Designing a helical minibinder for a bacterial glutamyl-tRNA amidotransferase

How can a small protein hold on to a surface that is part greasy and part charged? This site on a bacterial glutamyl-tRNA amidotransferase is mostly helical, with methionines, alanines and glycines lying among lysines, and a 65-residue minibinder must accommodate that mixture with two helices. All structures and binding effects described here are computed, not measured.

Target sequence: MQYEKLQEEIKNAMRAHDKNRLSILRQVHGEVKNIEVNERRDIVEADVDAMLKQTGETLEGSIKAATSEERTAMLKEQVAILEEYLPKQVSGDELIALIEKTIADLGAETKRDMGKVMGALTAATGGNFDKAAAAKEVGSRLA

Starting binder: SNDEEIEDIRIAIEFLISYAKQIIRKLRKMKRSGADPADIRRTRQYLRAIRNVIAELRAVLRRMQ

This is the structural model for those sequences.
Amino acid sequence: MQYEKLQEEIKNAMRAHDKNRLSILRQVHGEVKNIEVNERRDIVEADVDAMLKQTGETLEGSIKAATSEERTAMLKEQVAILEEYLPKQVSGDELIALIEKTIADLGAETKRDMGKVMGALTAATGGNFDKAAAAKEVGSRLA
Amino acid sequence: SNDEEIEDIRIAIEFLISYAKQIIRKLRKMKRSGADPADIRRTRQYLRAIRNVIAELRAVLRRMQ
């Protein structure tokens, strides 16, 4: 997600009077802004995507602690809102199948081939795959 | 376990950095030899994509540590 798009969606939520959407998007924006300030560099899409994911995980923790159905529903709505802005990634069984095909196609055998395998996954998906899961699954399959 | 996942991600970053260096060397050779500008552009785009994967994996590690 582009940083400018995040800012535009905040304005859209304000115009729509969507309080729950506005609340969670402002929280994400604040955390992304802290990256820019603390690291003294331009924000990239990966920073916004990482913060959307991290905030979603925090919300899942809050859902487990929630004591009312109304609060649980509000928090689940916020999780769904964050998922709207994350593209569906190649993950789970689909990712495993792609990894096995990629390793076979490249004749990859050892961890020295890891960069090449991860590069081919990037090319096949436009970079839209679960990188942490892929690192684990590729690593387990290469000697 | 969390420790095994951290190690797998760290290894992936290490080899992706090594792979990115190979692409950089290839890109330098292409420029010196006067390769087709379209091929140079495609190789630069690929290098950027690899760097984005590295950045995303580093962000994952920061969250886990």

Each step applies one or more swaps to the best design so far and is judged against that design.

1. What happens when I9V shortens a side chain on binder helix 1? Result: The predicted effect is neutral. I9 rests against target A132, whereas V9 only grazes target A135. The A132 contact from this position therefore seems to contribute little. The starting design stays in place.

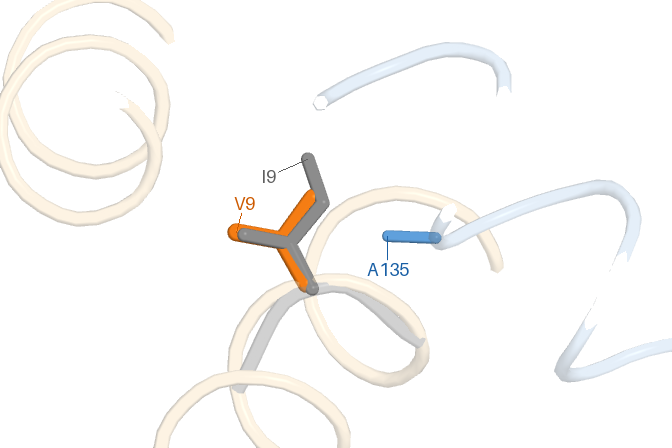
The I9V swap near target A135, with the old binder laid onto the new pose; the old side chain is gray, the new one orange and the target blue. Throughout, dashed lines are the polar contacts of just the one model drawn; the text follows the consensus of the predictions, so the two can differ.

2. What does D8I, an exchange of charge for hydrocarbon on helix 1, do? Result: It is expected to help. Both side chains lie against target K136, and the aspartate forms no salt bridge with it despite their opposite charges. Lysine has a long nonpolar stem beneath its charged tip, which isoleucine probably suits better. D8I is carried forward.

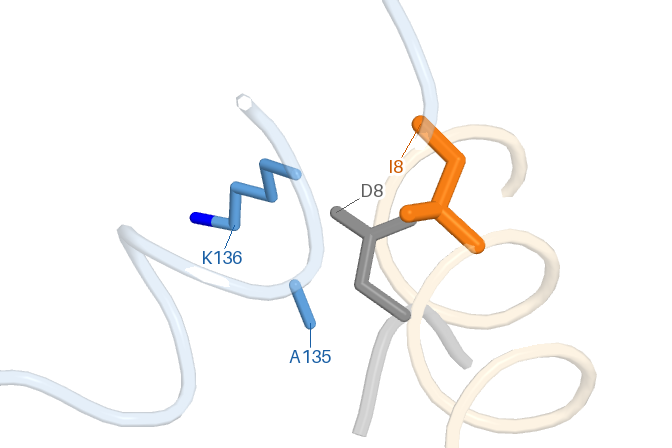
The D8I swap beside target A135 and K136.

3. How does the design respond to R48P on helix 2? Result: The predicted effect is strongly negative. R48 has no lasting contact with the target, yet the proline variant cannot be placed reliably on the site. Proline lacks the backbone hydrogen that a helix needs for its hydrogen bonds, so it probably distorts the helix that presents other interface residues. R48 stays.

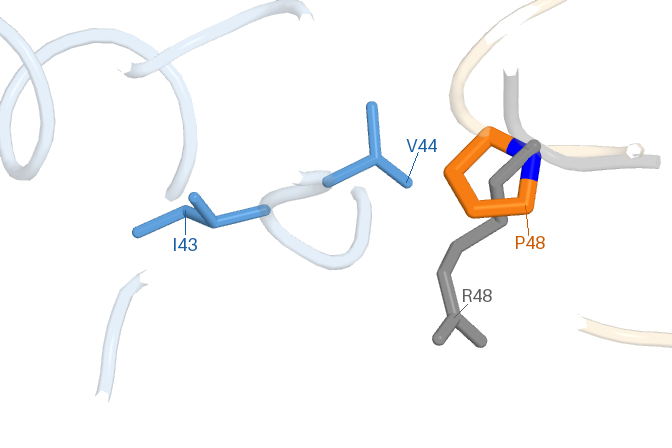
R48P with target I43 and V44, the variant laid onto the earlier design's pose.

4. What follows when F15A removes an aromatic ring from helix 1? Result: The swap is expected to help. F15 touches target K111, R112 and M114, while A15 retains only M114. The lost contacts do not themselves explain a gain, but a bulky nonpolar ring may be a poor match for this charged patch. F15A joins the best design so far.

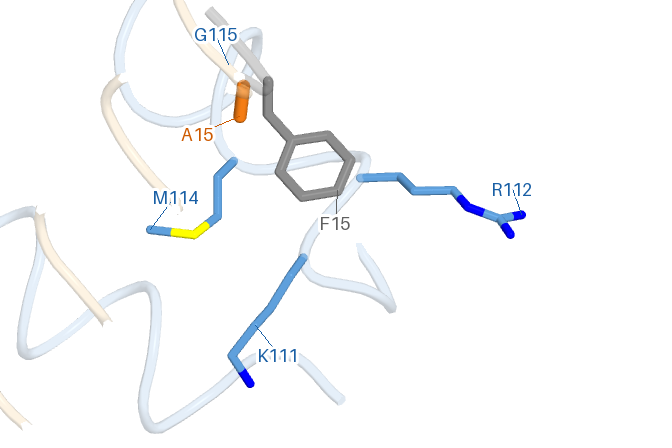
The F15A swap among target K111, R112, M114 and G115.

5. What comes of replacing a tyrosine on each helix, with Y19A and Y46E? Result: The pair is expected to hurt badly. Y19 covers target G115 and K116, while Y46 lies over target G119 and A123 and hydrogen-bonds to the G119 backbone. The variant has no dependable bound arrangement. Glycines leave flat stretches that rings can cover well, and losing that cover may be the cause, although neither swap can be blamed alone. Both tyrosines are retained.

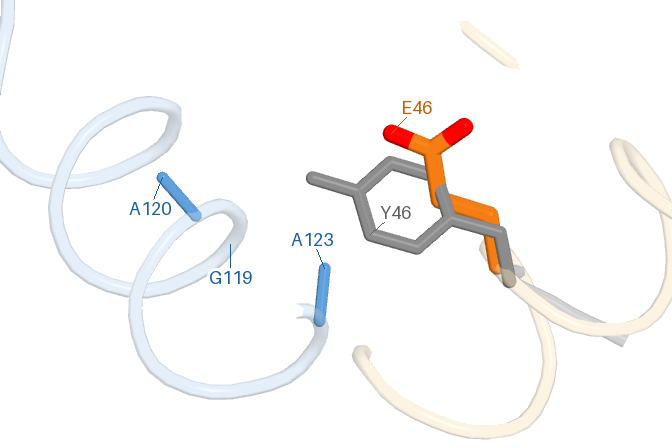
Y46E with target G119, A120 and A123, the variant laid onto the earlier design's pose.

6. How do I8W and I11Q fare together on helix 1? Result: The predicted effect is negative. I8 leans on target K136, and W8 extends that reach to target K111, G139 and S140. Q11 meets target K111 as I11 does, and binder A12 gains contact with target A135. The wider footprint does not explain the loss. Tryptophan may fit awkwardly, or glutamine may be too polar here. Neither swap is kept.

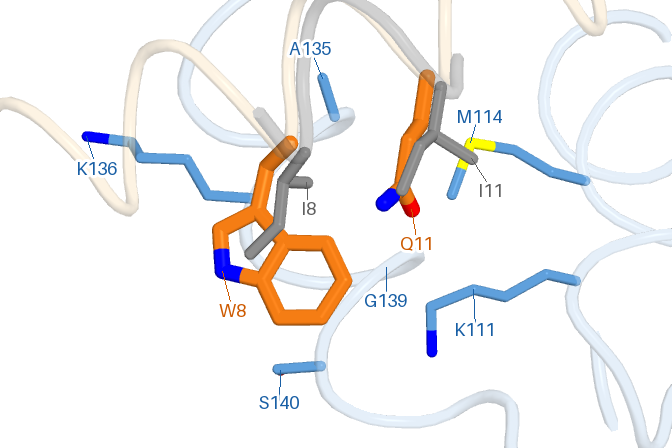
I8W and I11Q with target K111, M114, A135, K136, G139 and S140.

7. What is the effect of E5D on helix 1 combined with I50L on helix 2? Result: The predicted effect is positive. D5 preserves the contact and salt bridge that E5 makes with target K136. I50 brushes target G119, and L50 brushes T122 as well. Binder R63 settles against target E57, while binder E56 comes close to that same negative charge. These small shifts offer no clear cause, and the credit cannot be divided. Both swaps are carried forward.

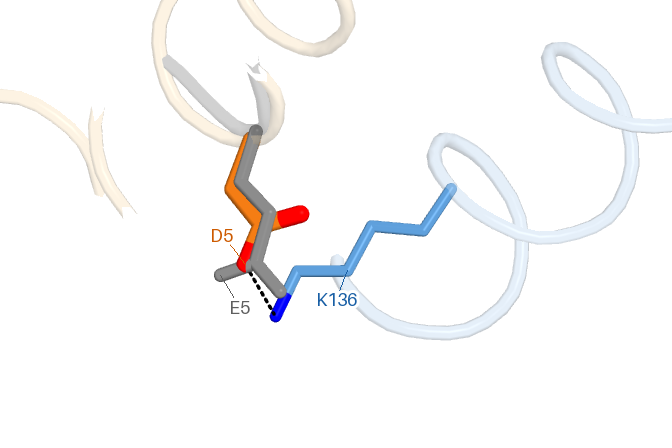
E5D beside target K136, with the old binder laid onto the new pose.

8. What happens when Y46F takes the hydroxyl off this helix 2 ring? Result: It is expected to make little difference. The hydrogen bond to the target G119 backbone disappears, but F46 still covers target G119 and A123 and adds T122. Elsewhere, binder I11 leaves target K111, and binder E56 moves away from target E57. Ring contact appears able to do the job without the hydrogen bond. Y46 stays.

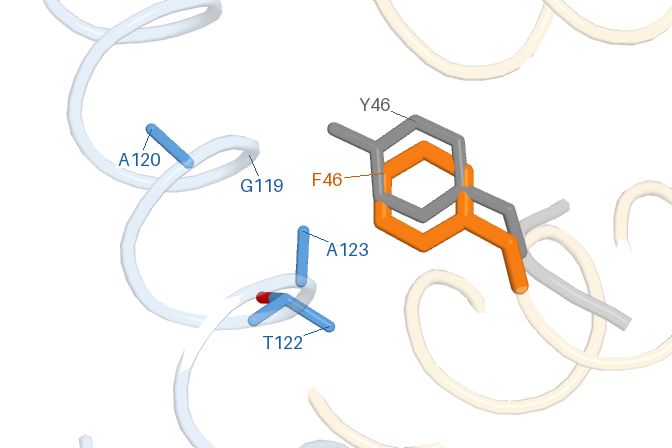
The Y46F swap over target G119, A120, T122 and A123.

9. How does A15G, which removes a methyl group from helix 1, turn out? Result: It is expected to help. A15 sits against target M114, whereas G15 only skims target G115. Binder I11 now reaches M114, Y46 shifts its ring contact from target G119 toward T122, and binder E56 is no longer close to target E57. Glycine usually costs helix stability, so better seating of the surrounding residues may outweigh that cost. A15G enters the best design so far.

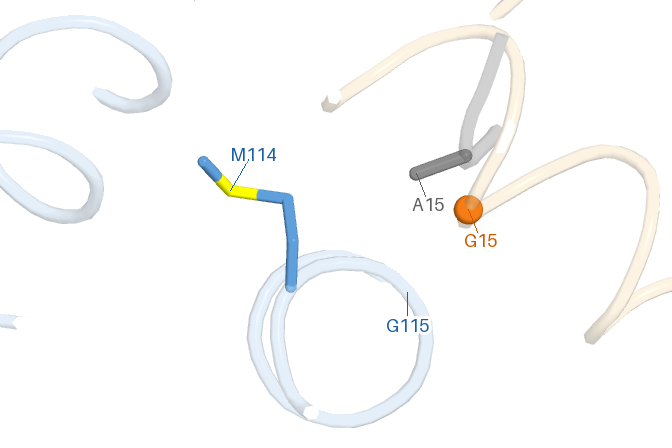
The A15G swap next to target M114 and G115.

10. What does an aromatic ring do at a nearby position, in I11F? Result: The predicted effect is neutral. F11 touches target K111 and M114, just as I11 does. The lysine stem and the methionine seem to accept either hydrophobic shape, with no reward for extra size. I11 is retained.

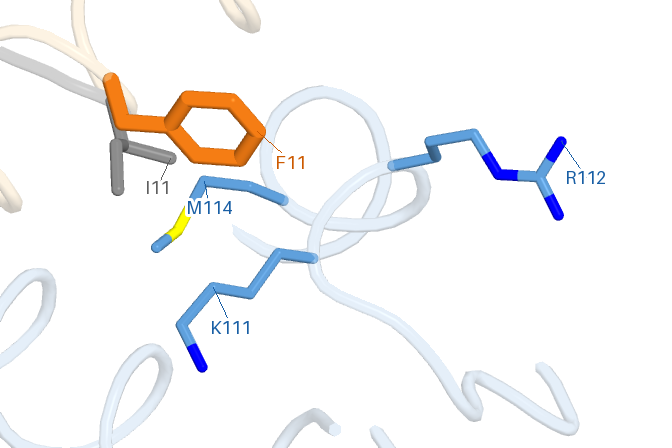
The I11F swap with target K111, R112 and M114.

11. What follows from I11V on helix 1 together with V53K on helix 2? Result: The predicted effect is strongly negative. I11 contacts target K111 and M114, and V53 nestles against target F129 and K131. The variant is modelled in a different pose, with V11 at target R26 and binder K53 in a salt bridge with target E31. A positive charge beside K131 may disfavor the original pose, but the shorter side chain at position 11 could also contribute. Both swaps are dropped.

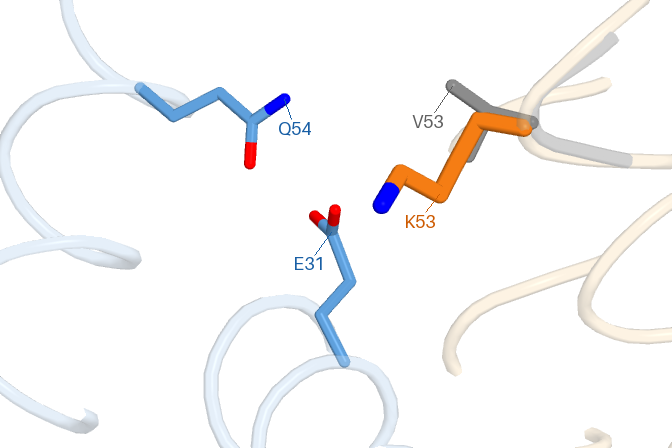
V53K with target E31 and Q54, the old binder laid onto the new pose.

12. How does the design take G15E, which adds an acidic side chain? Result: It is expected neither to help nor to hurt. In place of glycine's light touch on target G115, E15 meets target R112 and M114. Binder I11 loses M114, while Y46 regains its ring contact with target G119. Small size is thus not the whole story at position 15, and glutamate may offset its bulk by sitting near a positive arginine. G15 stays.

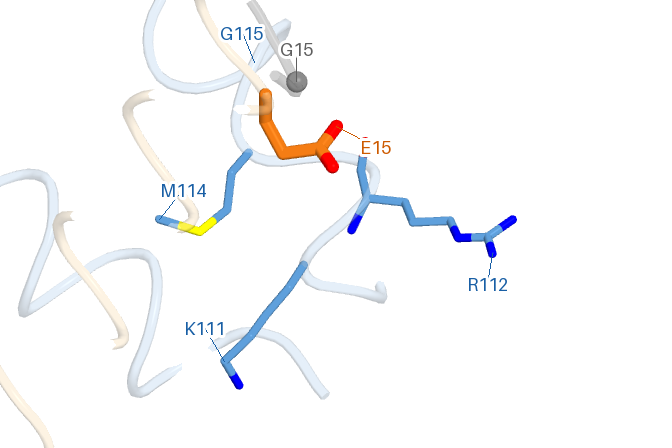
The G15E swap among target K111, R112, M114 and G115.

13. What do Y46H and A49L do together on helix 2? Result: Predicted binding is about unchanged. H46 keeps contact with target A123 but loses T122 and the hydrogen bond to G119. A49 only grazes target T122, whereas L49 rests on target G126. The leucine might compensate for the smaller ring, or both swaps might matter little. Neither is carried forward.

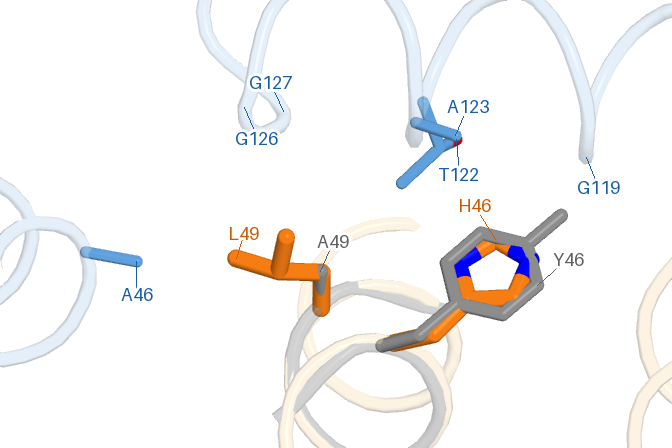
Y46H and A49L with target A46, G119, T122, A123, G126 and G127, the old binder laid onto the new pose.

14. What happens when E56K reverses a charge on helix 2? Result: The swap is expected to hurt. E56 lies along target K131 and forms a salt bridge with it. K56 still touches K131 but pairs with target E60 instead. The new bridge apparently does not make up for losing the old one and placing lysine beside lysine. E56 is retained.

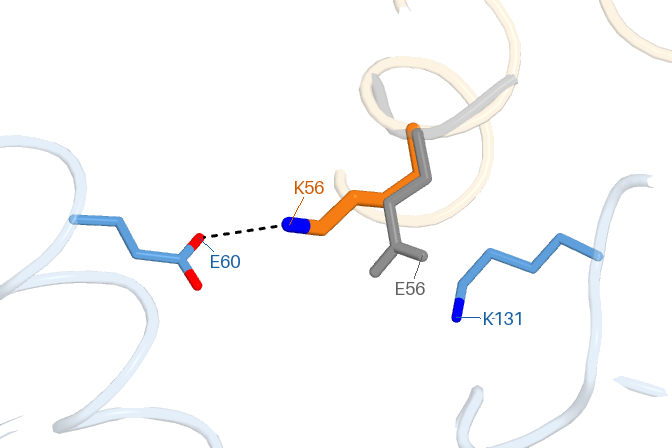
E56K with target E60 and K131, the old binder laid onto the new pose.

15. How does A12L on helix 1 fare alongside E56Q on helix 2? Result: The combination is expected to hurt severely. A12 sits against target M114, and E56 pairs with target K131, but no trustworthy placement emerges for the variant. Leucine may be too large for the space alanine occupies, and neutral glutamine cannot form the salt bridge. Either or both could be responsible, and neither is kept.

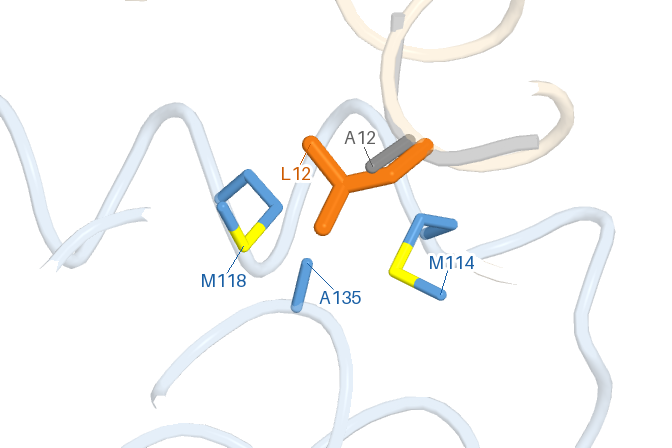
A12L with target M114, M118 and A135, the variant laid onto the earlier design's pose.

16. What is the effect of R63A, near the end of helix 2? Result: The predicted effect is neutral. R63 forms a salt bridge with target E57, while A63 makes no persistent target contact. A bridge near a helix end may be mobile and exposed to water, which would limit its value. R63 stays.

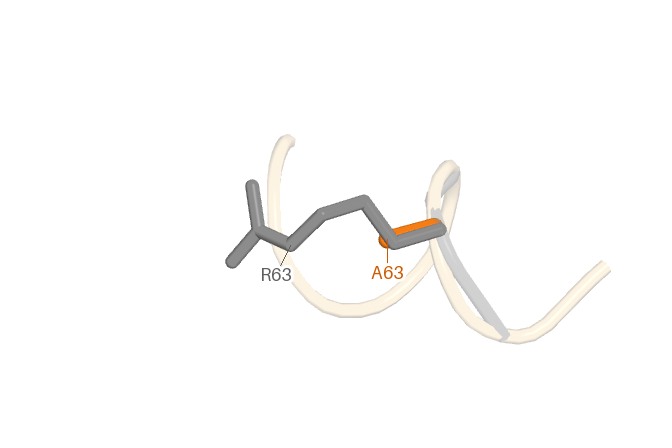
R63A with the old binder laid onto the new pose and no target residue near enough to draw.

17. What comes of L57R, which puts a charged side chain on helix 2? Result: The predicted effect is strongly negative. Binder L57 presses against target K131, and the arginine variant finds no convincing position on the target. A longer, positive side chain probably crowds this spot and repels the lysine, while giving up leucine's nonpolar contact. L57 is retained.

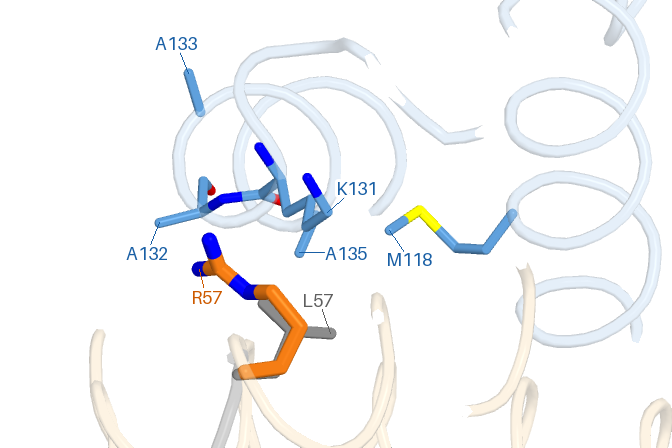
L57R with target M118, K131, A132, A133 and A135, the variant laid onto the earlier design's pose.

The best design overall is the one from step 9, which differs from the start by E5D, D8I, F15G and I50L. It is predicted to bind far better than the starting design, and its interface is modelled with confidence.

Final binder: SNDEDIEIIRIAIEGLISYAKQIIRKLRKMKRSGADPADIRRTRQYLRALRNVIAELRAVLRRMQ

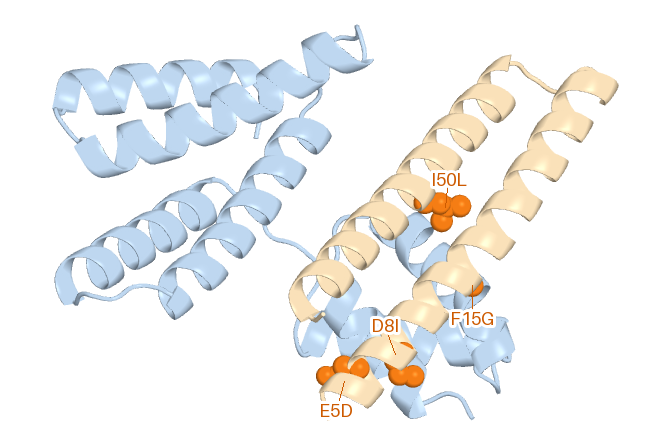
The whole final complex, with the target pale blue, the binder pale orange and the side chains that differ from the start as orange spheres.

What does this target want from a binder? The predictions favor nonpolar contact with its methionines and lysine stems, along with acidic partners for K131 and K136. On binder helix 1, I8 is preferred to aspartate and ends up against target K111, A135 and G139. I11 and A12 meet target M114, L16 meets M118, and Y19 covers G115, K116 and G119. Position 11 accepts isoleucine or phenylalanine, while position 15 does better with glycine or glutamate than with alanine or phenylalanine.

On helix 2, the predictions support tyrosine or phenylalanine at position 46, over target T122 and A123. The nonpolar binder residues L50, V53, L57 and V60 continue the interface across target T122, F129, K131 and A132. Binder D5 pairs with target K136 and E56 with target K131, whereas the R63 salt bridge appears dispensable. D5 and L50 are supported only as a pair.

The predictions argue against proline within helix 2 and against positive charge facing target K131, as seen at binder positions 56 and 57 and possibly 53. Evidence from combined swaps also counsels against removing both interface tyrosines and, less certainly, against tryptophan at position 8 or a larger side chain at position 12.